# Substitutions in a nanobody designed against a DUF1273 protein

A surface that mixes positive charges, aromatic rings and exposed backbone poses a chemical problem: a binder must cover the nonpolar parts without burying polar groups that then lack partners. The site studied here, on a DUF1273 domain-containing protein from Oscillospiraceae, presented that mixture across its helices and loops. Nothing was assayed, and all structures and effects on binding were predicted by a model.

Target sequence: MREKTCCFTGHRVIPARSLPALAKELEQTLRRLIGAGVRYFGAGGALGFDTLAAETVLRLKGEYPGIRLILVLPCRDQTRGWREADVRRYRDILSRADKVVYTAERYSPGCMHRRNRHLVENSSVCVAYCTRETGGSAYTAQYARQRGLRLVLLGAGERPPSCAGGPSSL

Starting nanobody (VHH): QVQLQESGGGLVQAGGSLRLSCVASGRYSGDLIMVWFRQAPGKERKFVAAIPDEEGLYAESVKGRFTISRDNAKNTVHLQMNSLKPEDTAVYYCHSFHDYTDTEYWGKGTQVTVSS

The predicted pose of the binder on its target:
């Protein structure tokens, strides 16, 4: 149900110095959303923020057994070329997800964007880790805002004022 | 390594039209999501338009006047700018990124000047 669904978008690399604060902020955010009735959490399977978000949802299922992790994956070969440790982490998440959707069978140009569009269009809230006004995470966050989703921005101390929050003033 | 080249800028009177183009070249350039930004003198760069798939995404200030399109065979994105206003005067930049990395690319820009 779209009204009870949250999706995630964010950078594929999280600086080590940022990770503890980001993880805490993310968990607090998810607890508030669960309290407000969000039950389904859609994640894209990418490295970085997607992985952190999926793992956080899976941990929270211990306290909130009614919540669900939905993986929306761009293709079946998403992990091609990843380091072994990253593939193991991905497979663990995959094995513990409540539902897996593949938007394509194989990688093709634009498949990550099509996956992101699927996530946004099936959600009412987007939780974003976006530290720049440009690039893929900023683009997806802007798309979510234009589609009418509630946008929750994480990493305030790292984020420029105008990231996905609208055009820069001045 | 990706390279972006803008073209089509120039001087035009208010109410006129211009068509900008951005050609992408280099390794994996067929995978790019391509975006237009503009920067007026003394201002920050601002989003103008993008076409990530078949549907264009526009800033409110240009909606209904600008149309973005993509020619995938030529790795080219076009920005048709109609009903131009003096406040559209800016350097227009082509920006791009792959949907699977955080890496970003920028062109050198093309000047658009709209006289009243």
């Amino acid at each position: 149900m779209r009204e009870k669904t949250c999706c995630f978008t964010g950078h594929r690399v999280i600086p080590a110095r940022s990770l503890p604060a980001l993880a805490k902020e993310l968990e607090q955010t998810l607890r508030r959303l669960i309290g407000a009735g969000v039950r389904y959490f859609g994640a894209g399977g990418a490295l970085g923020f997607d992985t952190l978000a999926a793992e956080t949802v899976l941990r929270l299922k211990g306290e909130y057994p009614g919540i669900r992790l939905i993986l929306v994956l761009p293709c079946r070969d998403q992990t091609r070329g990843w380091r072994e440790a990253d593939v193991r982490r991905y497979r663990d998440i995959l094995s513990r997800a409540d539902k897996v959707v593949y938007t394509a069978e194989r990688y093709s140009p634009g498949c990550m964007h099509r996956r992101n569009r699927h996530l946004v269009e099936n959600s009412s809230v987007c939780v974003a880790y976006c530290t720049r006004e440009t690039g893929g995470s900023a683009y997806t966050a802007q798309y979510a805002r234009q589609r009418g989703l509630r946008l929750v921005l994480l990493g305030a101390g790292e984020r420029p004022p105008s990231c996905a929050g609208g055009p820069s003033s001045l | 390594q990706v390279q972006l080249q803008e073209s089509g800028g120039g001087l035009v009177q208010a109410g006129g039209s211009l068509r900008l183009s951005c050609v992408a070249s280099g390794r994996y350039s067929g995978d790019l999501i391509m975006v237009w930004f503009r920067q007026a003198p003394g201002k920050e760069r601002k989003f103008v338009a993008a076409i990530p798939d078949e549907e264009g995404l526009y800033a409110e200030s240009v909606k209904g006047r600008f149309t973005i399109s993509r020619d995938n065979a030529k790795n080219t994105v076009h920005l048709q700018m109609n009903s131009l206003k003096p406040e559209d005067t800016a350097v227009y930049y082509c920006h791009s990124f792959h949907d699977y990395t955080d890496t970003e690319y920028w062109g050198k820009g093309t000047q658009v000047t709209v006289s009243s």

Residues are numbered sequentially along each chain, without an antibody numbering scheme. In the starting model, the binder's CDR1 reached target Y107 and P109, and CDR2 lay against the helical residues H113, R117 and Y139. CDR3 spanned target R12, M112 and the stretch from R132 to G136. Every substitution was in the binder, and each mutant was compared with the parent sequence, the best design up to that point.

## D99V

Swapping in D99V gave a weaker predicted binder. In CDR3, D99 had rested on target G110 and M112 and hydrogen-bonded to the backbone of M112 and H113, while its own backbone bonded to R12. A valine side chain cannot form hydrogen bonds, which may have mattered in this starting arrangement. The mutant could not be placed reliably and was discarded.

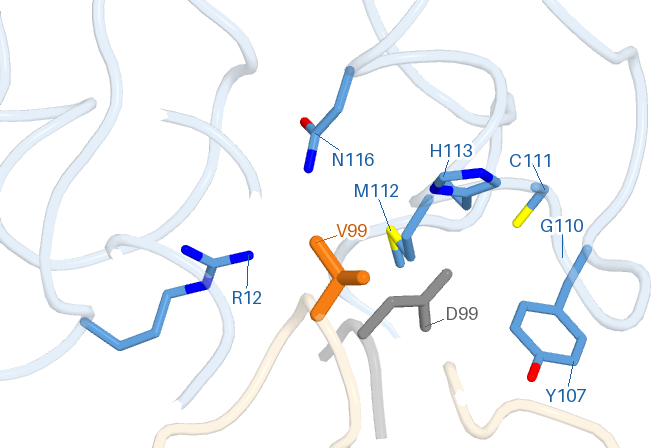
D99V near target R12, G110, M112 and H113, with the old side chain in gray, the new one in orange and target residues in blue. Here and below, any dashes link polar atoms that lie close in one sampled model; only those that persist from model to model count as bonds in the text.

## D31S, T101I and D102Y

The D31S, T101I and D102Y mutant looked like a worse binder than the parent in the prediction. D31 in CDR1 had hydrogen-bonded to target Y107. In CDR3, T101 had only grazed target R12, whereas D102 had contacted H11, R12 and R132. Removing acids from a basic site was a plausible cost, but with an uncertain pose no single substitution could be blamed. The parent was retained.

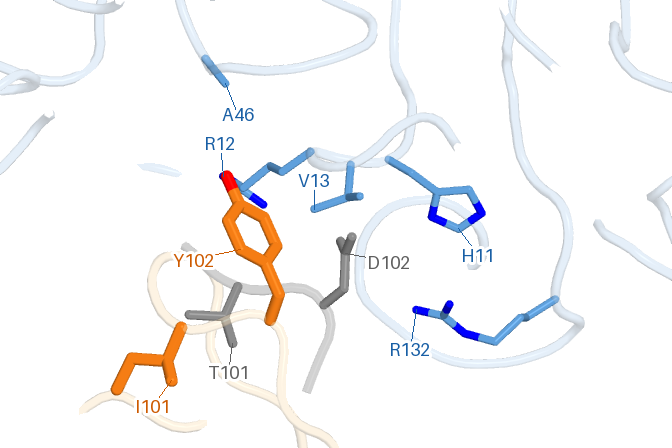
D102Y and T101I near target H11, R12 and R132, with the mutant superposed on the earlier pose.

## Y100P

Carrying Y100P, the binder formed a predicted interaction that roughly matched the parent's. The CDR3 proline lay against target Y107 and M112, as the tyrosine had, suggesting that the aromatic ring was dispensable. Binder D99 and D102 gained salt bridges to target R12 and R132, respectively, while H95 and D99 lost hydrogen bonds to the target backbone. These changes may have cancelled, and the substitution was not adopted.

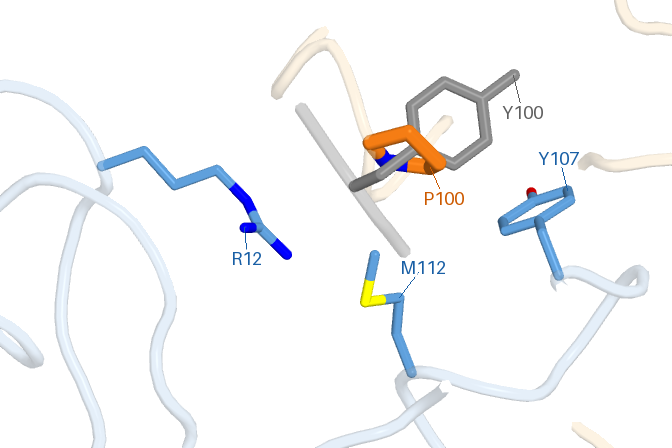
Y100P beside target R12, Y107 and M112.

## E55L

The computed result for E55L was a neutral change. E55 in CDR2 had made no consistent target contact, so there may have been little to lose. The leucine mutant's pose was unreliable, however, which left that reading tentative. The parent kept its glutamate.

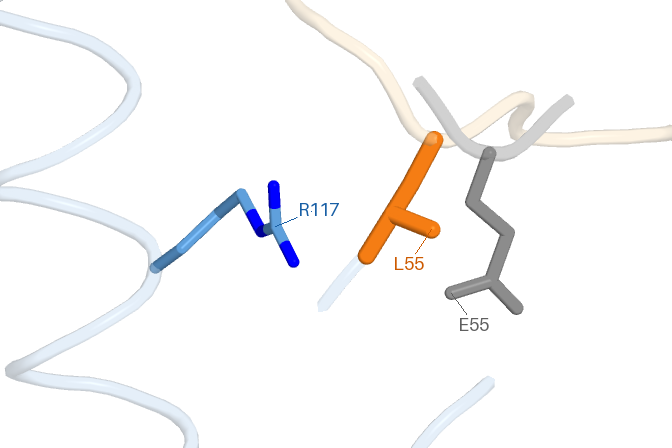
E55L and target R117.

## D31F, L57A and D99S

Together, D31F, L57A and D99S appeared to impair predicted binding. Phenylalanine could not reproduce the hydrogen bond from D31 to target Y107. Alanine removed most of the CDR2 side chain that had covered target Y139 and Q146, and serine shortened and neutralized D99. Any of these could have contributed. No dependable pose emerged, and the set was dropped.

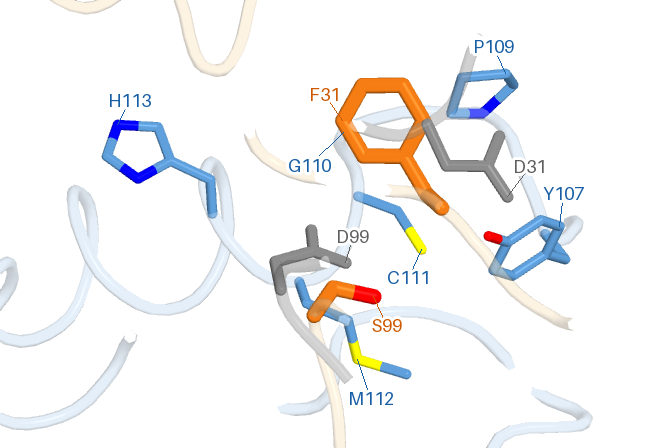
D99S and D31F near target Y107, P109, M112 and H113.

## P52Y

For the P52Y mutant, predicted binding improved. The CDR2 proline had touched target H113 and Y139. The tyrosine lay against H113 and R117 in a shifted pose, and its broad ring probably suited the flat imidazole and guanidinium groups.

The shift brought binder I33 onto target Y139 and let E55 replace D53 as the salt-bridge partner of target R117. It also separated framework E44 from the like-charged target E133, although binder H95 lost a hydrogen bond. Some of the benefit may therefore have been indirect. This mutant became the parent sequence.

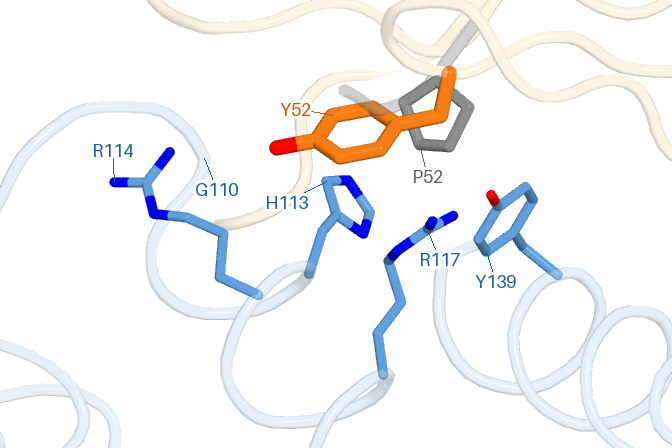
P52Y among target H113, R114, R117 and Y139.

## D99V and D102E

With D99V and D102E swapped in, the binder ended up much stronger in the prediction. V99 kept the backbone hydrogen bond to target R12 and the packing against M112, but gave up the bonds to the backbone of G110 and M112. D102 had formed salt bridges with target R12 and R132 in this parent, whereas E102 merely brushed R12.

These local losses did not explain the gain. The pose moved again, allowing binder D31 to hydrogen-bond to the backbone of target G110 and bringing D53 and E55 onto H113, though E55 lost its bridge to R117. Because D99V alone had been unfavorable in the starting design, its effect may have depended on Y52, E102 or both. Both substitutions were carried forward.

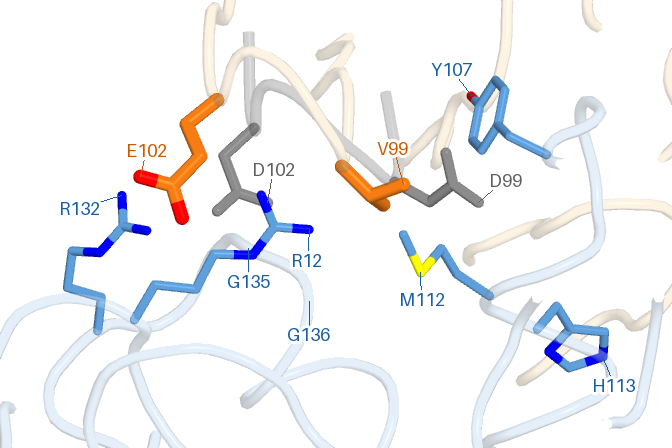
D99V and D102E near target R12, M112, H113 and R132.

## Y52N and H95R

In the model, the Y52N and H95R mutant looked like a far worse binder than the parent. Y52 had by now settled against target M112, H113 and Y139, with a hydrogen bond to the H113 backbone, and asparagine offered much less surface. In CDR3, arginine replaced the histidine on target T134, adding a long cation at an already basic site. The pose was too uncertain to separate these possible costs, and neither substitution was kept.

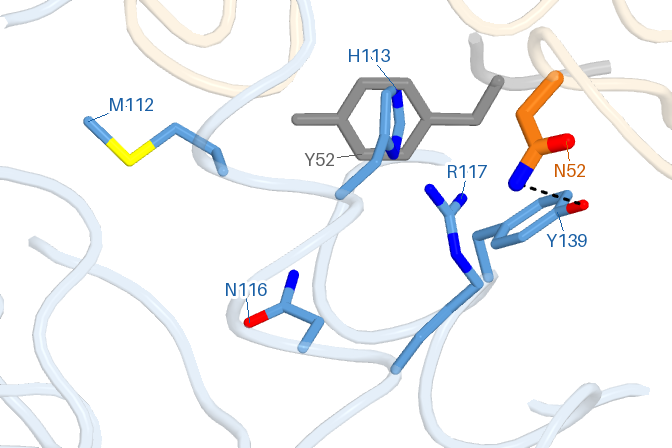
Y52N near target M112, H113, R117 and Y139.

## D31G and Y52W

Carrying D31G and Y52W, the binder was predicted to interact far more weakly than the parent. Glycine deleted the side chain that had met target P109, G110 and M112. Tryptophan remained aromatic but was bulkier than tyrosine and lacked its hydroxyl, so it may have fitted poorly between target H113 and Y139. No trustworthy pose was available to check this, and the pair was rejected.

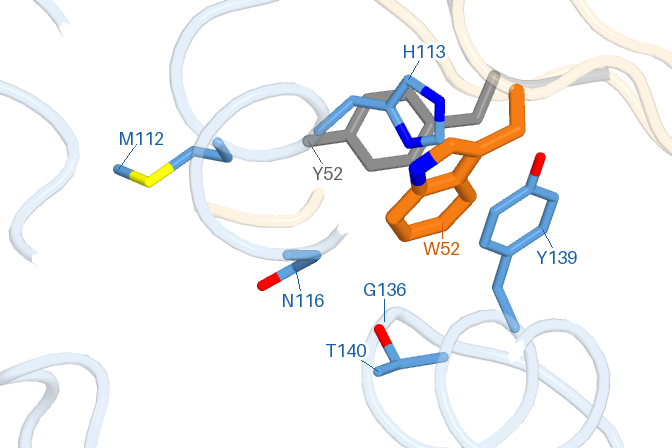
Y52W near target M112, H113 and Y139, with the mutant superposed on the earlier pose.

## Y58Q, Y100D and E102Q

The combination of Y58Q, Y100D and E102Q was a predicted setback. Position 58 in CDR2 kept its backbone hydrogen bond to target Q146. D100 packed against and hydrogen-bonded to target Y107, which Y100 had only skimmed, and Q102 settled against R12. The contacts thus did not account for the decline, although losing a negative charge beside R12 could have contributed. The parent was unchanged.

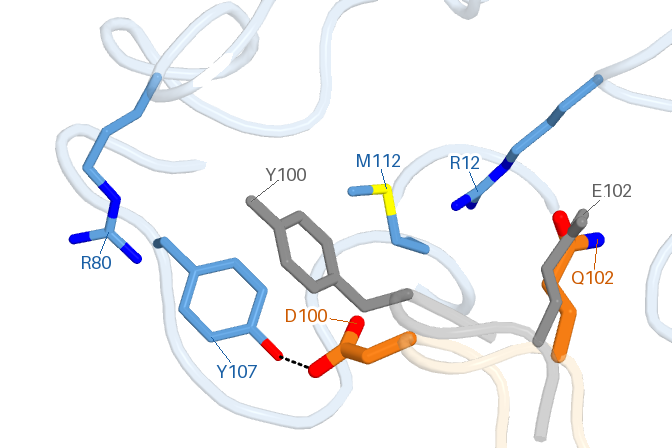
Y100D and E102Q near target R12, R80, Y107 and M112.

## G30D, E54D and Y100P

G30D, E54D and Y100P together appeared to improve computed binding. In CDR1, D30 turned a marginal contact with target P109 into packing, while position 54 in CDR2 still had no persistent partner. P100 rested on target Y107, replacing the tyrosine's glancing contacts. Elsewhere, binder E55 regained its salt bridge to target R117, Y52 reached G110 and E102 moved onto R12.

Proline may have steadied CDR3, but Y100P alone had been neutral in the starting design, and no substitution could be credited separately. All three entered the parent sequence.

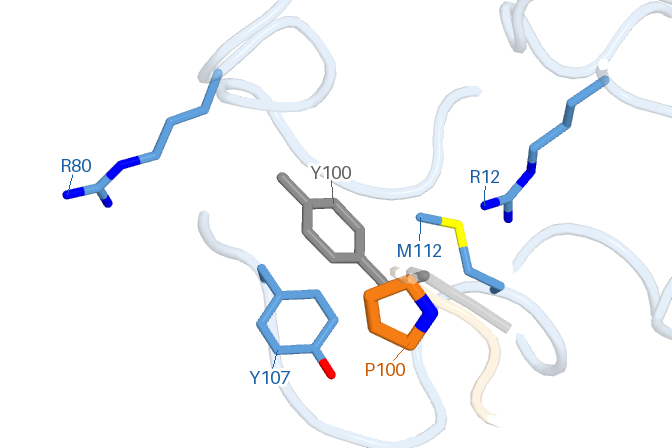
Y100P near target R12, R80, Y107 and M112.

## F97K

For the F97K mutant, predicted binding deteriorated sharply, and the model found no reliable pose. F97 in CDR3 had lain against target G135, where the absence of a side chain lets a flat ring approach the backbone. Lysine probably sacrificed that nonpolar cover and may also have been repelled by target R132. Phenylalanine was retained.

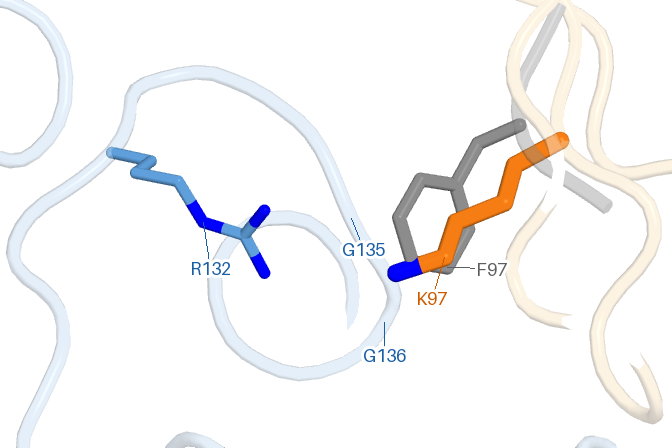
F97K beside target R132, G135 and G136.

## D31Y, Y52V and V99E

Swapping in D31Y, Y52V and V99E left a much weaker predicted binder. Y31 still touched target P109 but lost the hydrogen bonds to Y107 and the G110 backbone. V52 kept target H113 and Y139 but no longer reached G110. E99 stayed on target M112 without the backbone bond to R12.

Binder D30 and D53 also lost packing. New contacts, including a salt bridge from binder E55 to target R147, apparently did not compensate, and the mutant was set aside.

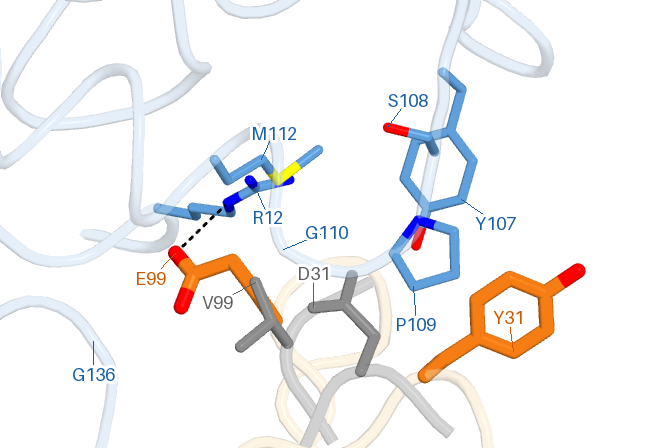
D31Y and V99E near target R12, Y107, P109, G110 and M112.

## H95T

The H95T mutant looked like a worse binder than the parent in the prediction. Histidine had packed against target T134, which the shorter threonine hardly reached. Binder E104 moved against T134, while D53 lost contact with target G110. The histidine ring probably filled this space better, and it was kept.

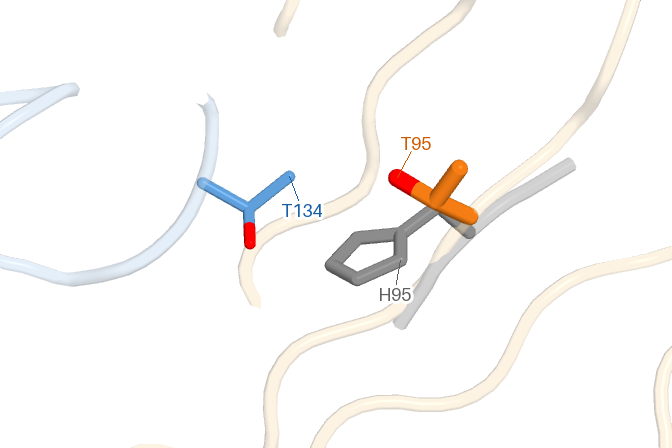
H95T beside target T134.

## D31E, F97Y and E104A

Carrying D31E, F97Y and E104A, the binder formed a far weaker predicted interaction. E31 preserved the hydrogen bonds to target Y107 and G110 but lost packing on Y107, and Y97 still covered G135. Alanine at CDR3 position 104 removed both the salt bridge to target R132 and the hydrogen bond to T134.

That was the most visible loss, but it was not isolated, and binder D53 also lost its salt bridge to target R114. None of the substitutions was adopted.

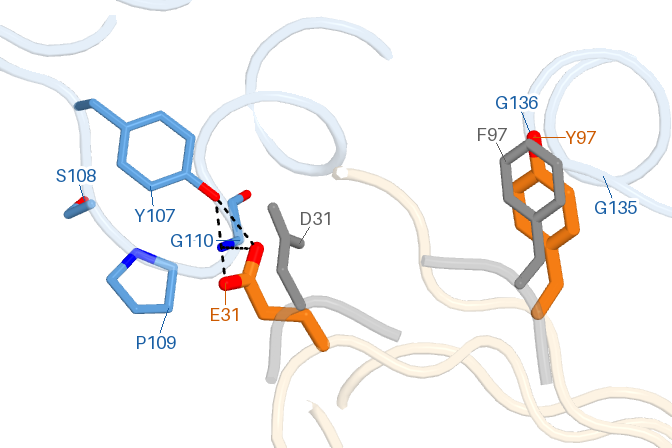
D31E and F97Y near target Y107, P109, G110 and G135.

## Y52D, F97H and E104P

Y52D, F97H and E104P amounted to a large predicted setback. Aspartate replaced the ring packed against target G110, H113 and Y139, and histidine put a more polar ring in place of the one over G135. Proline could not supply the glutamate's bonds to target R132 and T134. The pose was unresolved, so the individual costs remained unknown. The parent was retained.

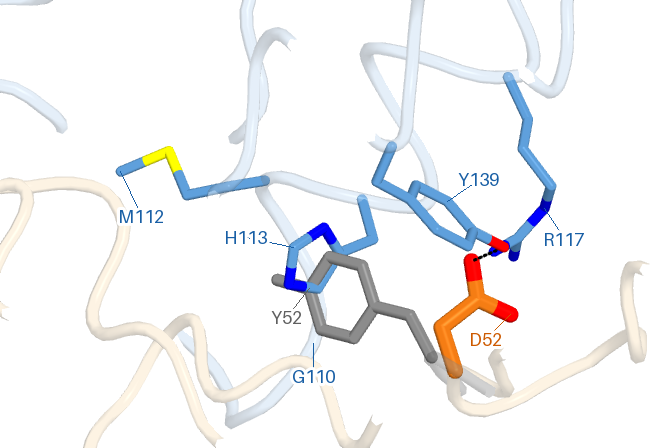
Y52D near target G110, H113, R117 and Y139.

## E55Y

E55Y appeared to impair binding in the model. Tyrosine preserved the backbone hydrogen bond to target Y139 and the packing on Y143, but lost the contacts with H113 and the salt bridge to R117. Binder D54 took over that bridge, apparently without making up the difference. The contrast with the neutral E55L mutant suggested that this glutamate mattered only once the pose had brought it into the interface. E55 was kept.

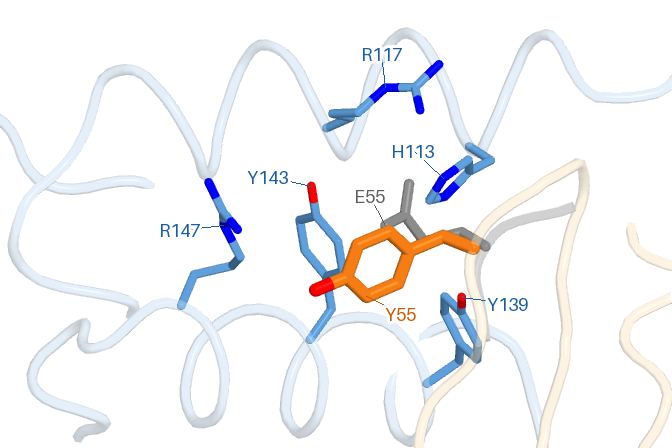
E55Y among target H113, R117, Y139 and Y143.

## I51F, Y52R and F97D

For the I51F, Y52R and F97D mutant, predicted binding deteriorated greatly. I51 in CDR2 had been only marginally in contact with target Y139. The other substitutions exchanged the aromatic rings at target H113 and G135 for charged groups, which are costly to bury. That explanation remained an inference, since the mutant could not be positioned with confidence. It was discarded.

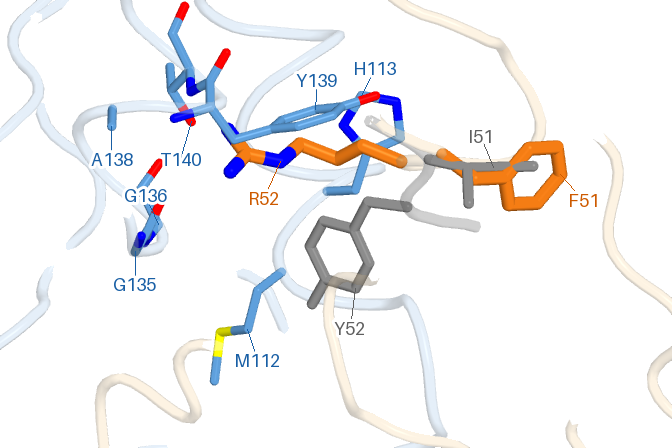
Y52R and I51F near target M112, H113 and Y139, with the mutant superposed on the earlier pose.

## The final design

The best design carried G30D, P52Y, E54D, D99V, Y100P and D102E. It was predicted to bind far better than the starting nanobody, and its interface was modelled with confidence.

Final sequence: QVQLQESGGGLVQAGGSLRLSCVASGRYSDDLIMVWFRQAPGKERKFVAAIYDDEGLYAESVKGRFTISRDNAKNTVHLQMNSLKPEDTAVYYCHSFHVPTETEYWGKGTQVTVSS

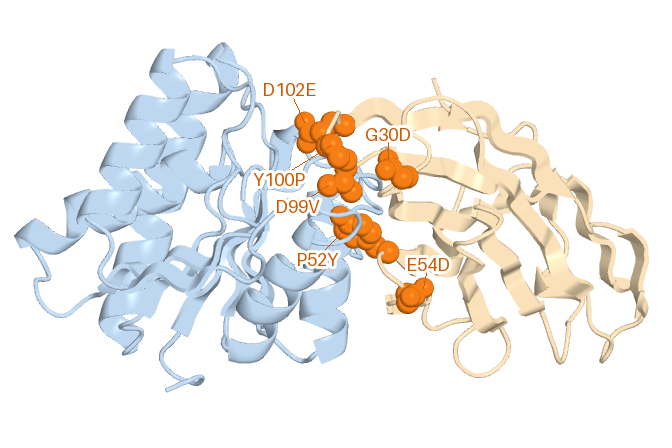
The final complex, with the target in pale blue, the binder in pale orange and side chains that differ from the start as orange spheres.

## What the target wanted from a binder

The predictions favored rings at the center of the interface: binder Y52 against target G110, H113 and Y139, F97 over G135, and H95 against T134. Single substitutions supported each choice. Nonpolar side chains completed the modelled packing, with binder I33, A50 and L57 on target Y139, F37 and W106 on T134, V99 on M112 and P100 on Y107. The last two were adopted only in combinations and were not improvements alone in the starting design.

Around this center, the predictions favored acids matched to the target's arginines. Binder D53 paired with target R114, E55 with R117, E102 with R12 and E104 with R132, while D31 hydrogen-bonded to Y107 and the G110 backbone. Among these, E55 had the most direct support.

The changes to avoid, by prediction, were a positive charge at binder position 97, a short side chain such as threonine at 95, and an aromatic ring in place of the engaged E55. Every mutant that replaced D31, Y52 or E104 also fared worse, although always alongside other substitutions. Overall, the predictions favored a well-fitted aromatic center bordered by carboxylates, in a pose that let both reach their partners.